A tryptophan sits on a loop of our target, a bacterial DUF6876 domain-containing protein, with an arginine close by on either side. From there the site runs across a helical surface to a strand and another loop.

The target sequence: MTTLTAYDLNRFTGSEVLYRHWLRMRYTEGVKYLADRAGAHWIVDAIASHQPNLRRVPFQLWELVKQEGDRAVLTCREDSDRPLLVRQEIAYTDFPLASTKLYCCNGVLMLPSEY

Our starting design, a 94-residue minibinder: MSKDERARELLRRLAALSKRAYAGDVEVADSLMRIGSRFFRALDGSYEEMARFLRREASSLEGSVVMAFDDGDVRVFLAVAPTGTVVIYAVPRQ

Here is the predicted structure of the unmutated complex.
């Protein structure tokens, strides 16, 4: 089993299919790859769970950043220069990347390279 | 049946439903919520007890498990991965 890298994600430049999350958010082939390879369906679950309270926010920048002690923080904002809309602490994760960004655009979660 | 045995049985059911959810079956959402509520109650409605139980059981899971349930004015979401990540949080209901 090879370790997932940020380079592996950059190859996704668009998506021919959209998957539907059980909380009704849709997501791309690149997001499915990330979730499968990193064992990280919980990231997609978490983002989907916040969508009812973000209906007025058509573009959402999501970021997961690893912290000390295998902790992580998941955040959402409208853009890199805007205030936080969501901050969610993760007590422990073995997510393989130091950080990752995801965009949710009009109910579709995607990798930045797929935007 | 002991508290732990009951909770483990409900967790097994949630795992089976989660497998279907991740395969694209959106019809399981109501079941995930109903069984999730029973799991929470089986652990005495205690978030701390639930998190502790899930951390202990994570290594025996074949895949990620997800659930949601309402607790007053919040909807609680929970995910656990076989790697040991446990996420529990609440979002205001609409």
């Amino acid at each position: 089993m090879t370790t997932l890298t940020a380079y592996d994600l950059n190859r996704f430049t668009g998506s021919e299919v959209l998957y539907r999350h059980w909380l009704r958010m849709r997501y791309t082939e690149g997001v499915k790859y990330l979730a499968d390879r990193a064992g990280a369906h919980w990231i997609v679950d978490a983002i989907a769970s916040h969508q009812p309270n973000l209906r007025r926010v058509p573009f959402q920048l999501w970021e997961l950043v690893k912290q000390e002690g295998d902790r992580a923080v998941l955040t959402c904002r409208e853009d890199s220069d805007r205030p936080l809309l969501v901050r969610q602490e993760i007590a422990y994760t073995d997510f393989p990347l130091a950080s990752t960004k995801l965009y949710c655009c009009n109910g579709v979660l995607m990798l930045p390279s797929e935007y | 049946m002991s508290k732990d045995e009951r909770a483990r049985e409900l967790l097994r059911r949630l795992a089976a439903l989660s497998k279907r959810a991740y395969a694209g079956d959106v019809e399981v959402a109501d079941s995930l919520m109903r069984i999730g509520s029973r799991f929470f109650r089986a652990l005495d409605g205690s978030y701390e007890e639930m998190a502790r139980f899930l951390r202990r059981e994570a290594s025996s899971l074949e895949g990620s498990v997800v659930m949601a349930f309402d607790d007053g004015d919040v909807r609680v979401f929970l995910a656990v991965a076989p790697t040991g990540t446990v996420v529990i949080y609440a979002v205001p209901r609409q």

Every structure and binding change here is computed rather than measured, reflecting a model's assessment of each variant's interface. Each round makes one or two swaps in the incumbent, the best binder so far.

## Round 1: Two strands

Is predicted binding gained or reduced with Val66Ile and Thr85Ile?

Prediction: Sharply reduced. In the incumbent, first-strand Val66 rests against the target's Trp22 and Asp45, while third-strand Thr85 touches target Trp42 and hydrogen-bonds to Thr93. The variant cannot be placed reliably. Added bulk or the missing hydroxyl could be responsible.

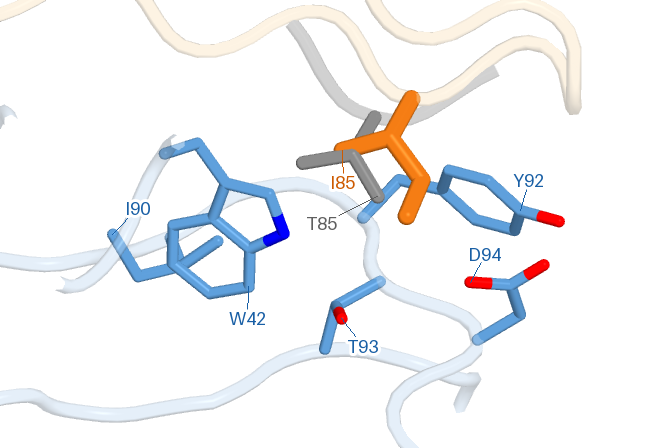
Thr85Ile, with the old side chain gray, the new one orange, and target residues including Trp42 and Thr93 blue. Dashes in these pictures mark polar contacts in a single prediction; the text counts only contacts that most of the models share.

## Round 2: Adding a charge

True or false: Ala81Lys strengthens predicted binding.

Prediction: True, binding improves. On the binder's second strand, Ala81 only grazes the target's Gly39 and Trp42. Lysine hydrogen-bonds to the Gly39 backbone and forms a salt bridge with target Asp94. Its reach and positive charge probably explain the gain, although contacts also shift elsewhere. This variant becomes the incumbent.

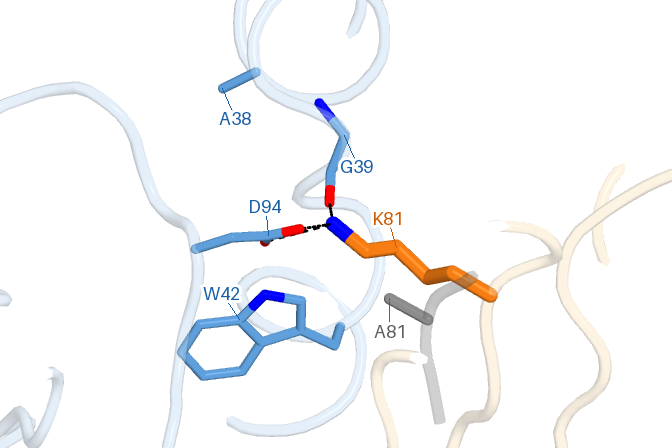
Ala81Lys with target Ala38, Gly39, Trp42 and Asp94.

## Round 3: Lysine and leucine

Compared with the incumbent, does the Val26Lys and Phe77Leu version have better predicted binding?

Prediction: No, it declines steeply. Val26, on the binder's second helix, meets target Arg20, Trp22 and Arg24. Second-strand Phe77 lies against target Trp22, Leu23 and Ser49. No trustworthy complex emerges. Lysine may repel the arginines, or leucine may fail to fill the ring's space.

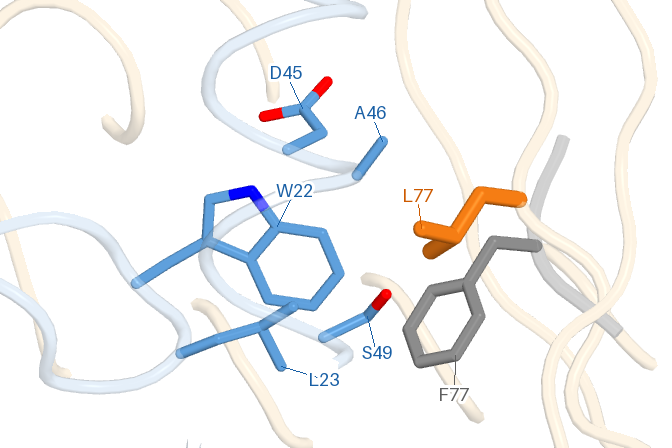
Phe77Leu with target residues including Trp22, Leu23 and Ser49.

## Round 4: The first helix

Does Ala21Leu raise or lower predicted binding?

Prediction: It lowers it greatly. Both alanine and leucine touch the target's Trp22 from the first helix, but binder Val26 loses contact with target Arg24. The likely lesson is that alanine already fills the available room, and a larger group disturbs the fit against this loop.

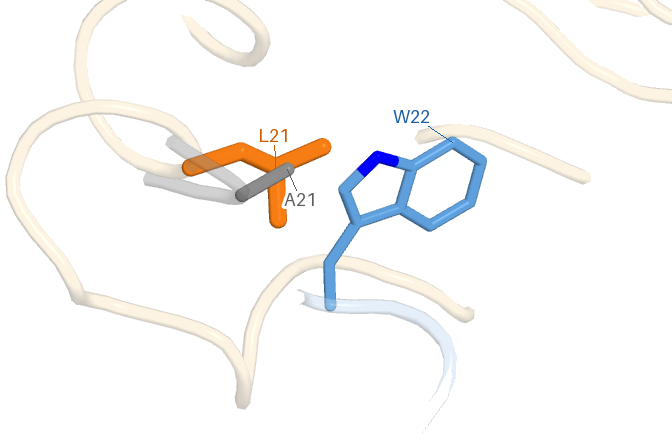
Ala21Leu with target Trp22.

## Round 5: Valine to amide

True or false: Val91Asn improves predicted binding.

Prediction: False; binding gets weaker. Third-strand Val91 leans on the target's His50. Asparagine hydrogen-bonds to both His50 and neighbouring Ser49, while binder Thr85 loses a hydrogen bond to target Asp94. An amide must shed water to make such bonds, and here they may not repay that cost.

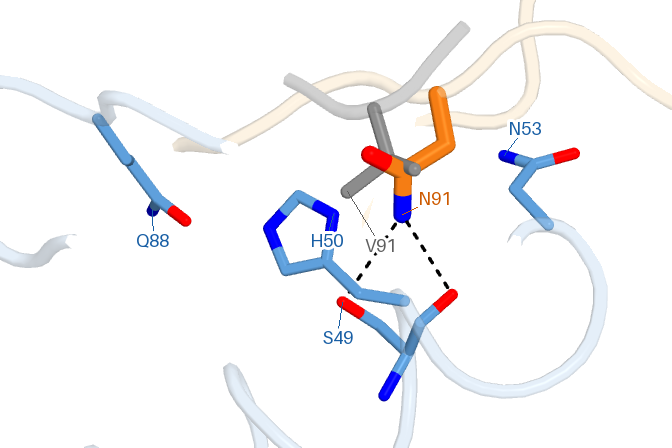
Val91Asn with target Ser49, His50, Asn53 and Gln88.

## Round 6: A pair of isoleucines

Can you tell me whether Ala29Ile with Phe77Ile is expected to bind better than the incumbent?

Prediction: No, far worse. The incumbent's Ala29, on the second helix, and Phe77 both contact target Trp22. The variant has no dependable placement. Branched isoleucine might crowd the tryptophan at position 29 or poorly replace the flat ring at 77.

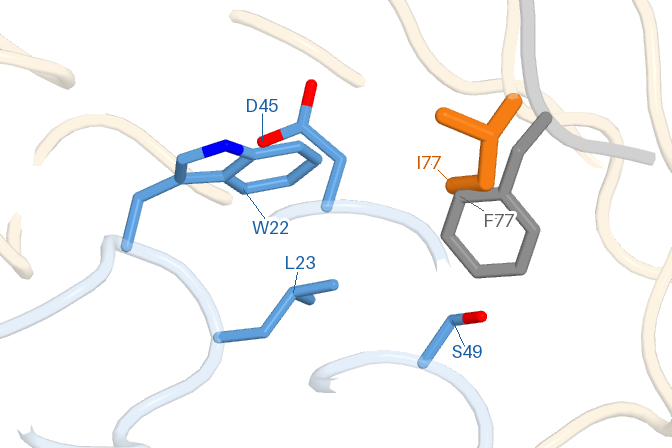
Phe77Ile with target Trp22, Leu23, Asp45 and Ser49.

## Round 7: An acid and a ring

Is modelled binding gained or reduced with Val66Glu and Thr85Tyr?

Prediction: Greatly reduced. Binder Glu66 trades valine's packing against target Trp22 for a hydrogen bond, but sits near the similarly charged target Asp45. Binder Tyr85 contacts target Trp42, Tyr92 and Thr93, giving up threonine's hydrogen bond to Asp94. The binder's Tyr22 also loses its bond to Asp45. Charge repulsion is plausible, though neither swap is tested alone.

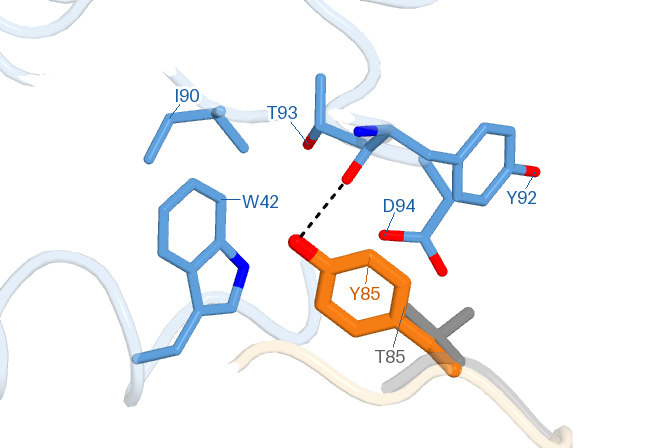
Thr85Tyr with target residues including Trp42, Tyr92 and Thr93.

## Round 8: At the margin

True or false: Ala90His strengthens modelled binding.

Prediction: False; it weakens. Alanine and histidine alike only brush the target's Gln88 from the third strand. The contacts do not explain this loss.

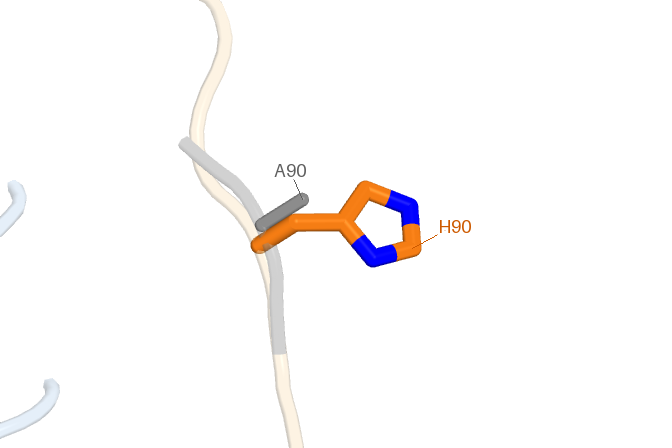
Ala90His, with no target residue near enough to be drawn.

## Round 9: Rings for valines

Against the incumbent, do Val26His and Val87Phe improve predicted binding?

Prediction: No, it falls sharply. Binder Val26 sits against the target's tryptophan loop, and third-strand Val87 against target Trp42. Either new ring might be too bulky, but the modelled arrangement is too uncertain to say.

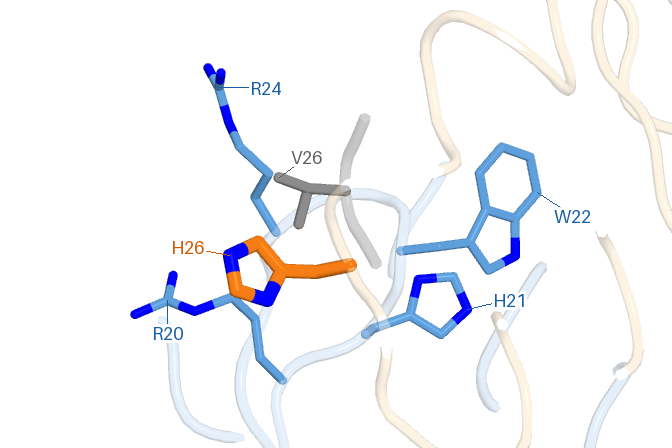
Val26His with target Arg20, His21, Trp22 and Arg24.

## Round 10: Loop and strand

Do we gain or lose predicted binding with Ser64Pro and Thr85Asn?

Prediction: We gain. In a binder loop, Ser64 has no consistent partner, whereas proline lightly touches target His41. Binder Thr85 contacts target Tyr92 and hydrogen-bonds to Asp94, and asparagine nestles against both. Proline may steady the loop, or asparagine may fit better. We cannot divide the credit, and both swaps carry forward.

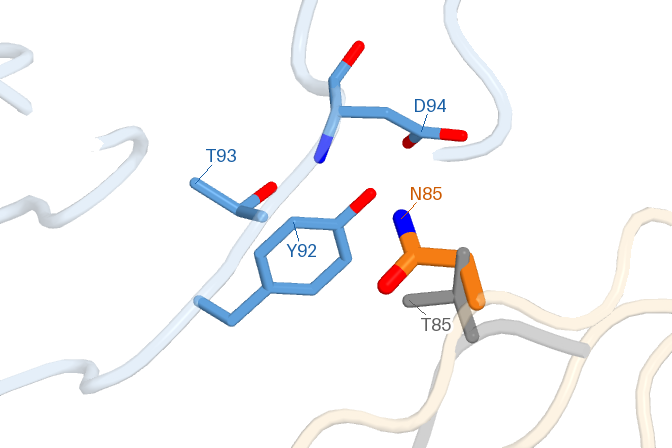
Thr85Asn with target Tyr92, Thr93 and Asp94.

## Round 11: Removing two rings

True or false: Tyr22Met with Pro92Ile strengthens predicted binding.

Prediction: False; it gets much weaker. The binder's first-helix Tyr22 lies against target His41 and Asp45, hydrogen-bonding to the latter. Third-strand Pro92 only skims target Asn53. The variant finds no convincing placement. Losing tyrosine's ring and hydroxyl seems the likelier cause.

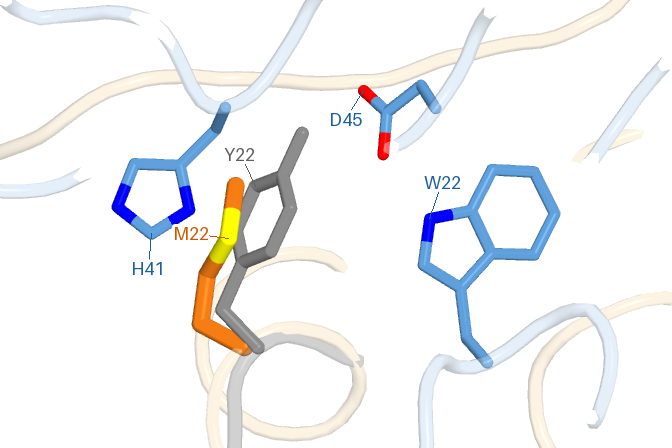
Tyr22Met, with the variant laid onto the earlier design's pose, beside target Trp22, His41 and Asp45.

## Round 12: Helix neighbours

Is the Ala21Val and Tyr22His version expected to outdo the incumbent?

Prediction: No, binding declines greatly. Binder Val21 still touches target Trp22, but Val26 loses target Arg24, as it does with Ala21Leu. Binder His22 keeps target His41 and loses Asp45 altogether. Crowding and shortened reach may both contribute.

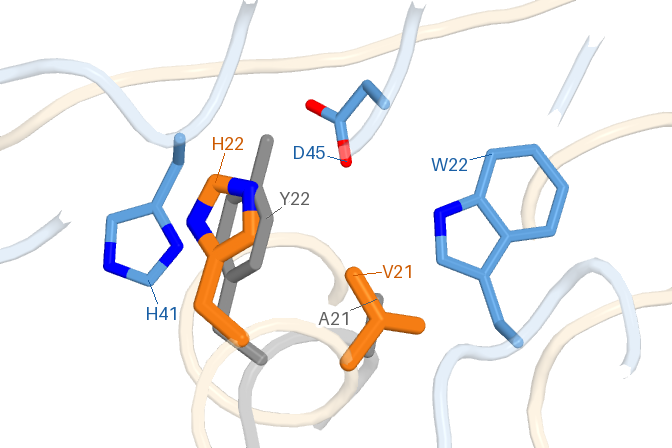
Tyr22His and Ala21Val with target Trp22, His41 and Asp45.

## Round 13: Longer side chains

Is predicted binding gained or reduced with Val26Met and Lys81Arg?

Prediction: Neither; it is about the same. Methionine keeps valine's partners on the target loop. Arginine preserves the salt bridge to target Asp94, though not the hydrogen bond to Gly39, suggesting that charge is the more useful feature. The incumbent stays.

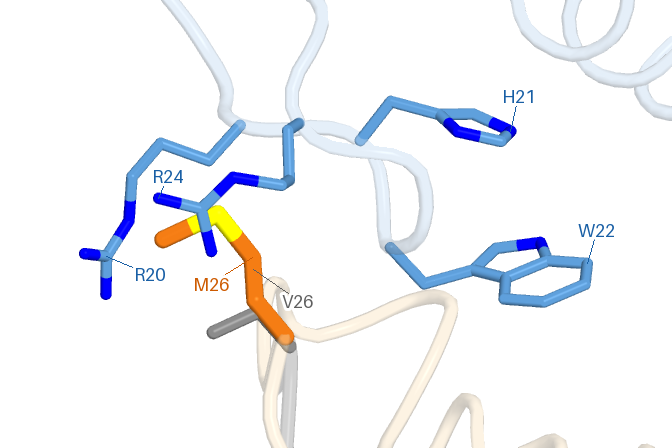
Val26Met with target Arg20, His21, Trp22 and Arg24.

## Round 14: Glutamate on the second helix

True or false: Val26Glu improves modelled binding.

Prediction: False; it is essentially unchanged. Glutamate forms salt bridges with target Arg24 and Arg26, and binder Glu27 also pairs with Arg24, but valine's contact with target Trp22 disappears. Lost packing and the cost of stripping water from charges may cancel the benefit. We keep valine.

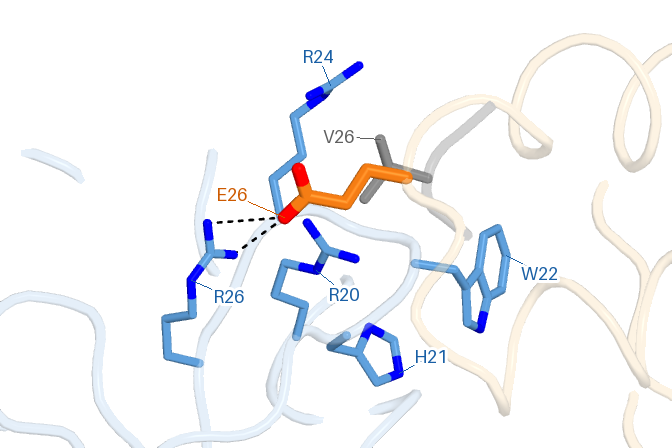
Val26Glu with target residues including Arg20, Trp22, Arg24 and Arg26.

## Round 15: Another hydroxyl

Compared with the incumbent, does Tyr22Thr improve predicted binding?

Prediction: No, it drops steeply. Tyrosine reaches the target's His41 and Asp45, while threonine makes no lasting contact. This lone swap suggests that a hydroxyl is of little use here without the ring that spans the gap and provides packing.

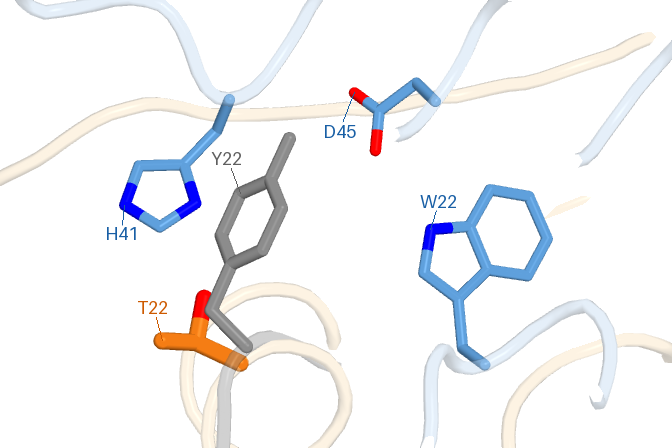
Tyr22Thr with target Trp22, His41 and Asp45.

## Round 16: Exchanging aromatics

Does Tyr89Trp raise or lower modelled binding?

Prediction: It raises it. Third-strand Tyr89 contacts target Ala46, Gln88 and Ile90, hydrogen-bonding to the Ala46 backbone. Tryptophan covers target Asp45, Ala46 and Gln88 and hydrogen-bonds to Ser49. Binder Asn85 also gains a bond to the backbone of target Tyr92. The broader ring probably suits this helical surface while still offering a hydrogen-bond donor. Trp89 joins the incumbent.

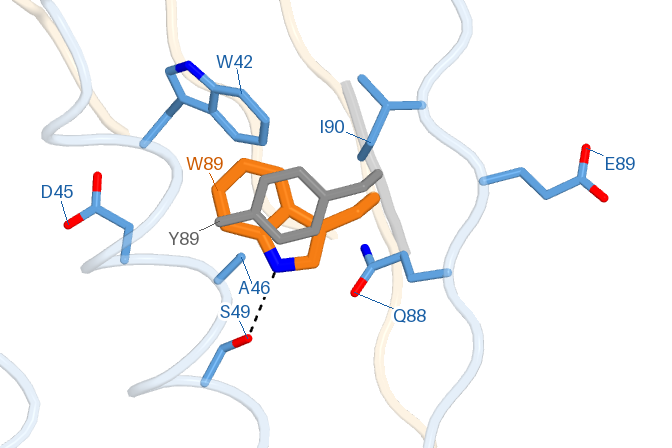
Tyr89Trp with target residues including Asp45, Ala46, Ser49 and Gln88.

## Round 17: An isomer and a proline

True or false: Leu32Ile with Lys81Pro strengthens predicted binding.

Prediction: False; binding weakens. On the second helix, isoleucine retains leucine's contact with target Trp22. Proline touches target Trp42 but gives up lysine's links to Gly39 and Asp94, and binder Asn85 loses its bonds to the target backbone. Those losses point toward proline, which also tends to distort strands, though it is not tested alone.

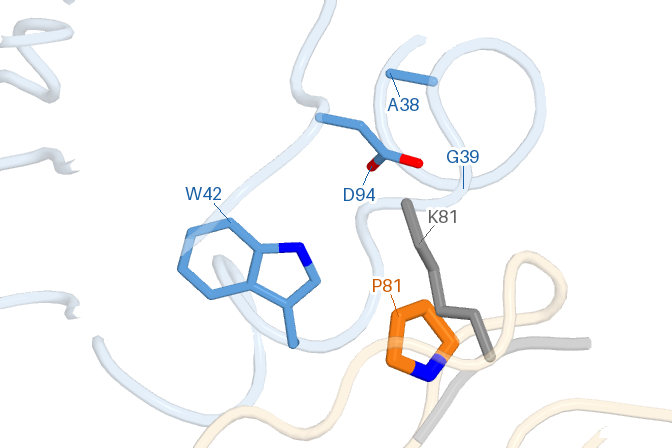
Lys81Pro with target Ala38, Gly39, Trp42 and Asp94.

## Round 18: One methyl group

Would you expect the Thr83Ser version to bind better than the incumbent?

Prediction: No, the two are on a par. Either residue hydrogen-bonds from this binder loop to target Asp94, so threonine's methyl group appears dispensable. The incumbent keeps Thr83.

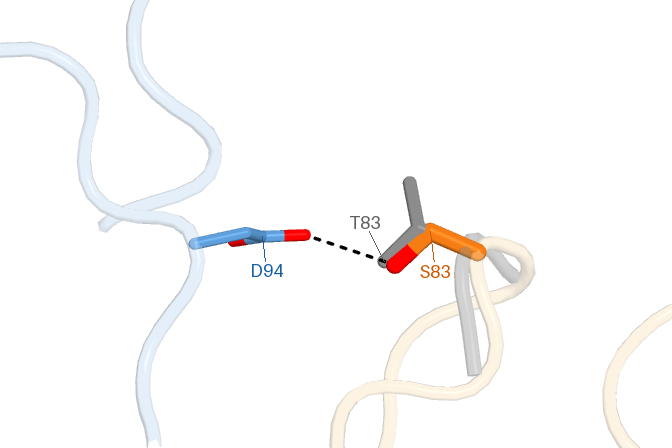
Thr83Ser with target Asp94.

## Round 19: Proline to threonine

Is predicted binding gained or reduced with Pro92Thr?

Prediction: Neither; it holds about level. Both residues hydrogen-bond to target Asn53 through their backbone, which probably explains why this side-chain change matters little. Proline stays.

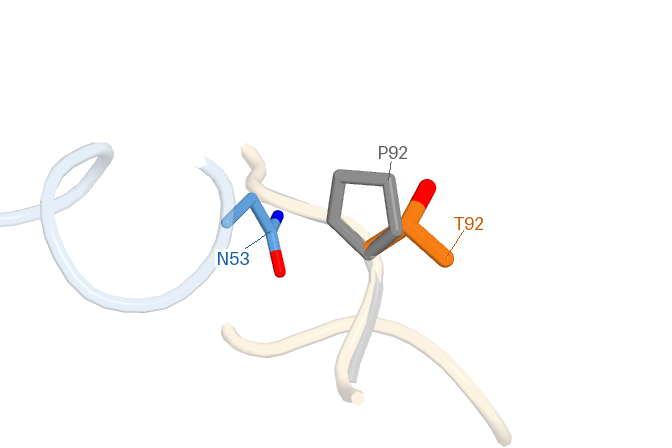
Pro92Thr with target Asn53.

## What does this target want?

The best design overall carries Ser64Pro, Ala81Lys, Thr85Asn and Tyr89Trp. It is predicted to bind far better than the start, with a confidently modelled interface.

Its sequence: MSKDERARELLRRLAALSKRAYAGDVEVADSLMRIGSRFFRALDGSYEEMARFLRREASSLEGPVVMAFDDGDVRVFLAVKPTGNVVIWAVPRQ

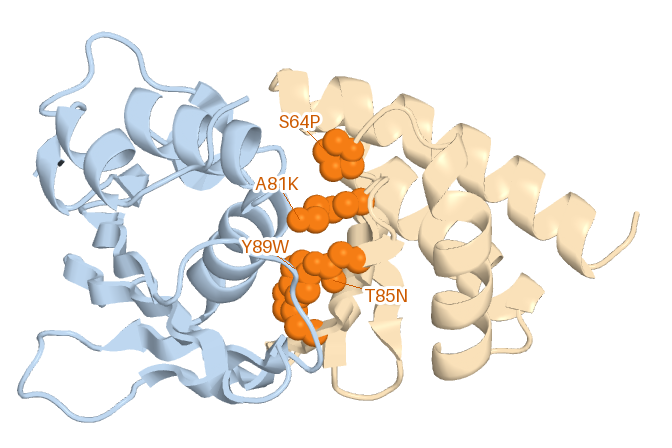
The whole final complex, with the target pale blue, the binder pale orange, and side chains that differ from the start as orange spheres.

Around the target's Trp22, the predictions favor a close hydrophobic fit from binder Ala21, Ala29, Leu32, Val66 and Phe77. Position 21 should stay small, while the evidence for the others comes only from paired swaps. Along the target's helical surface, they favor aromatic rings that also donate hydrogen bonds: binder Tyr22 to target Asp45, and binder Trp89 to target Ser49. The binder's Val87 and Val91 supply compact nonpolar contacts alongside.

Near the target's Asp94, they favor a long, positive side chain at binder position 81, with a small hydroxyl-bearing residue at 83. Binder Asn85 and Pro64 are favored as a pair. Binder position 26 tolerates methionine or glutamate without benefit.

The predictions argue against enlarging binder Ala21, shortening Tyr22, or placing histidine at 90 or asparagine at 91. More tentatively, they discourage removing the ring at 77, putting proline at 81, or setting an acid beside the target's Asp45. On this surface, an extra hydrogen bond or salt bridge seems to offer little when it costs existing packing.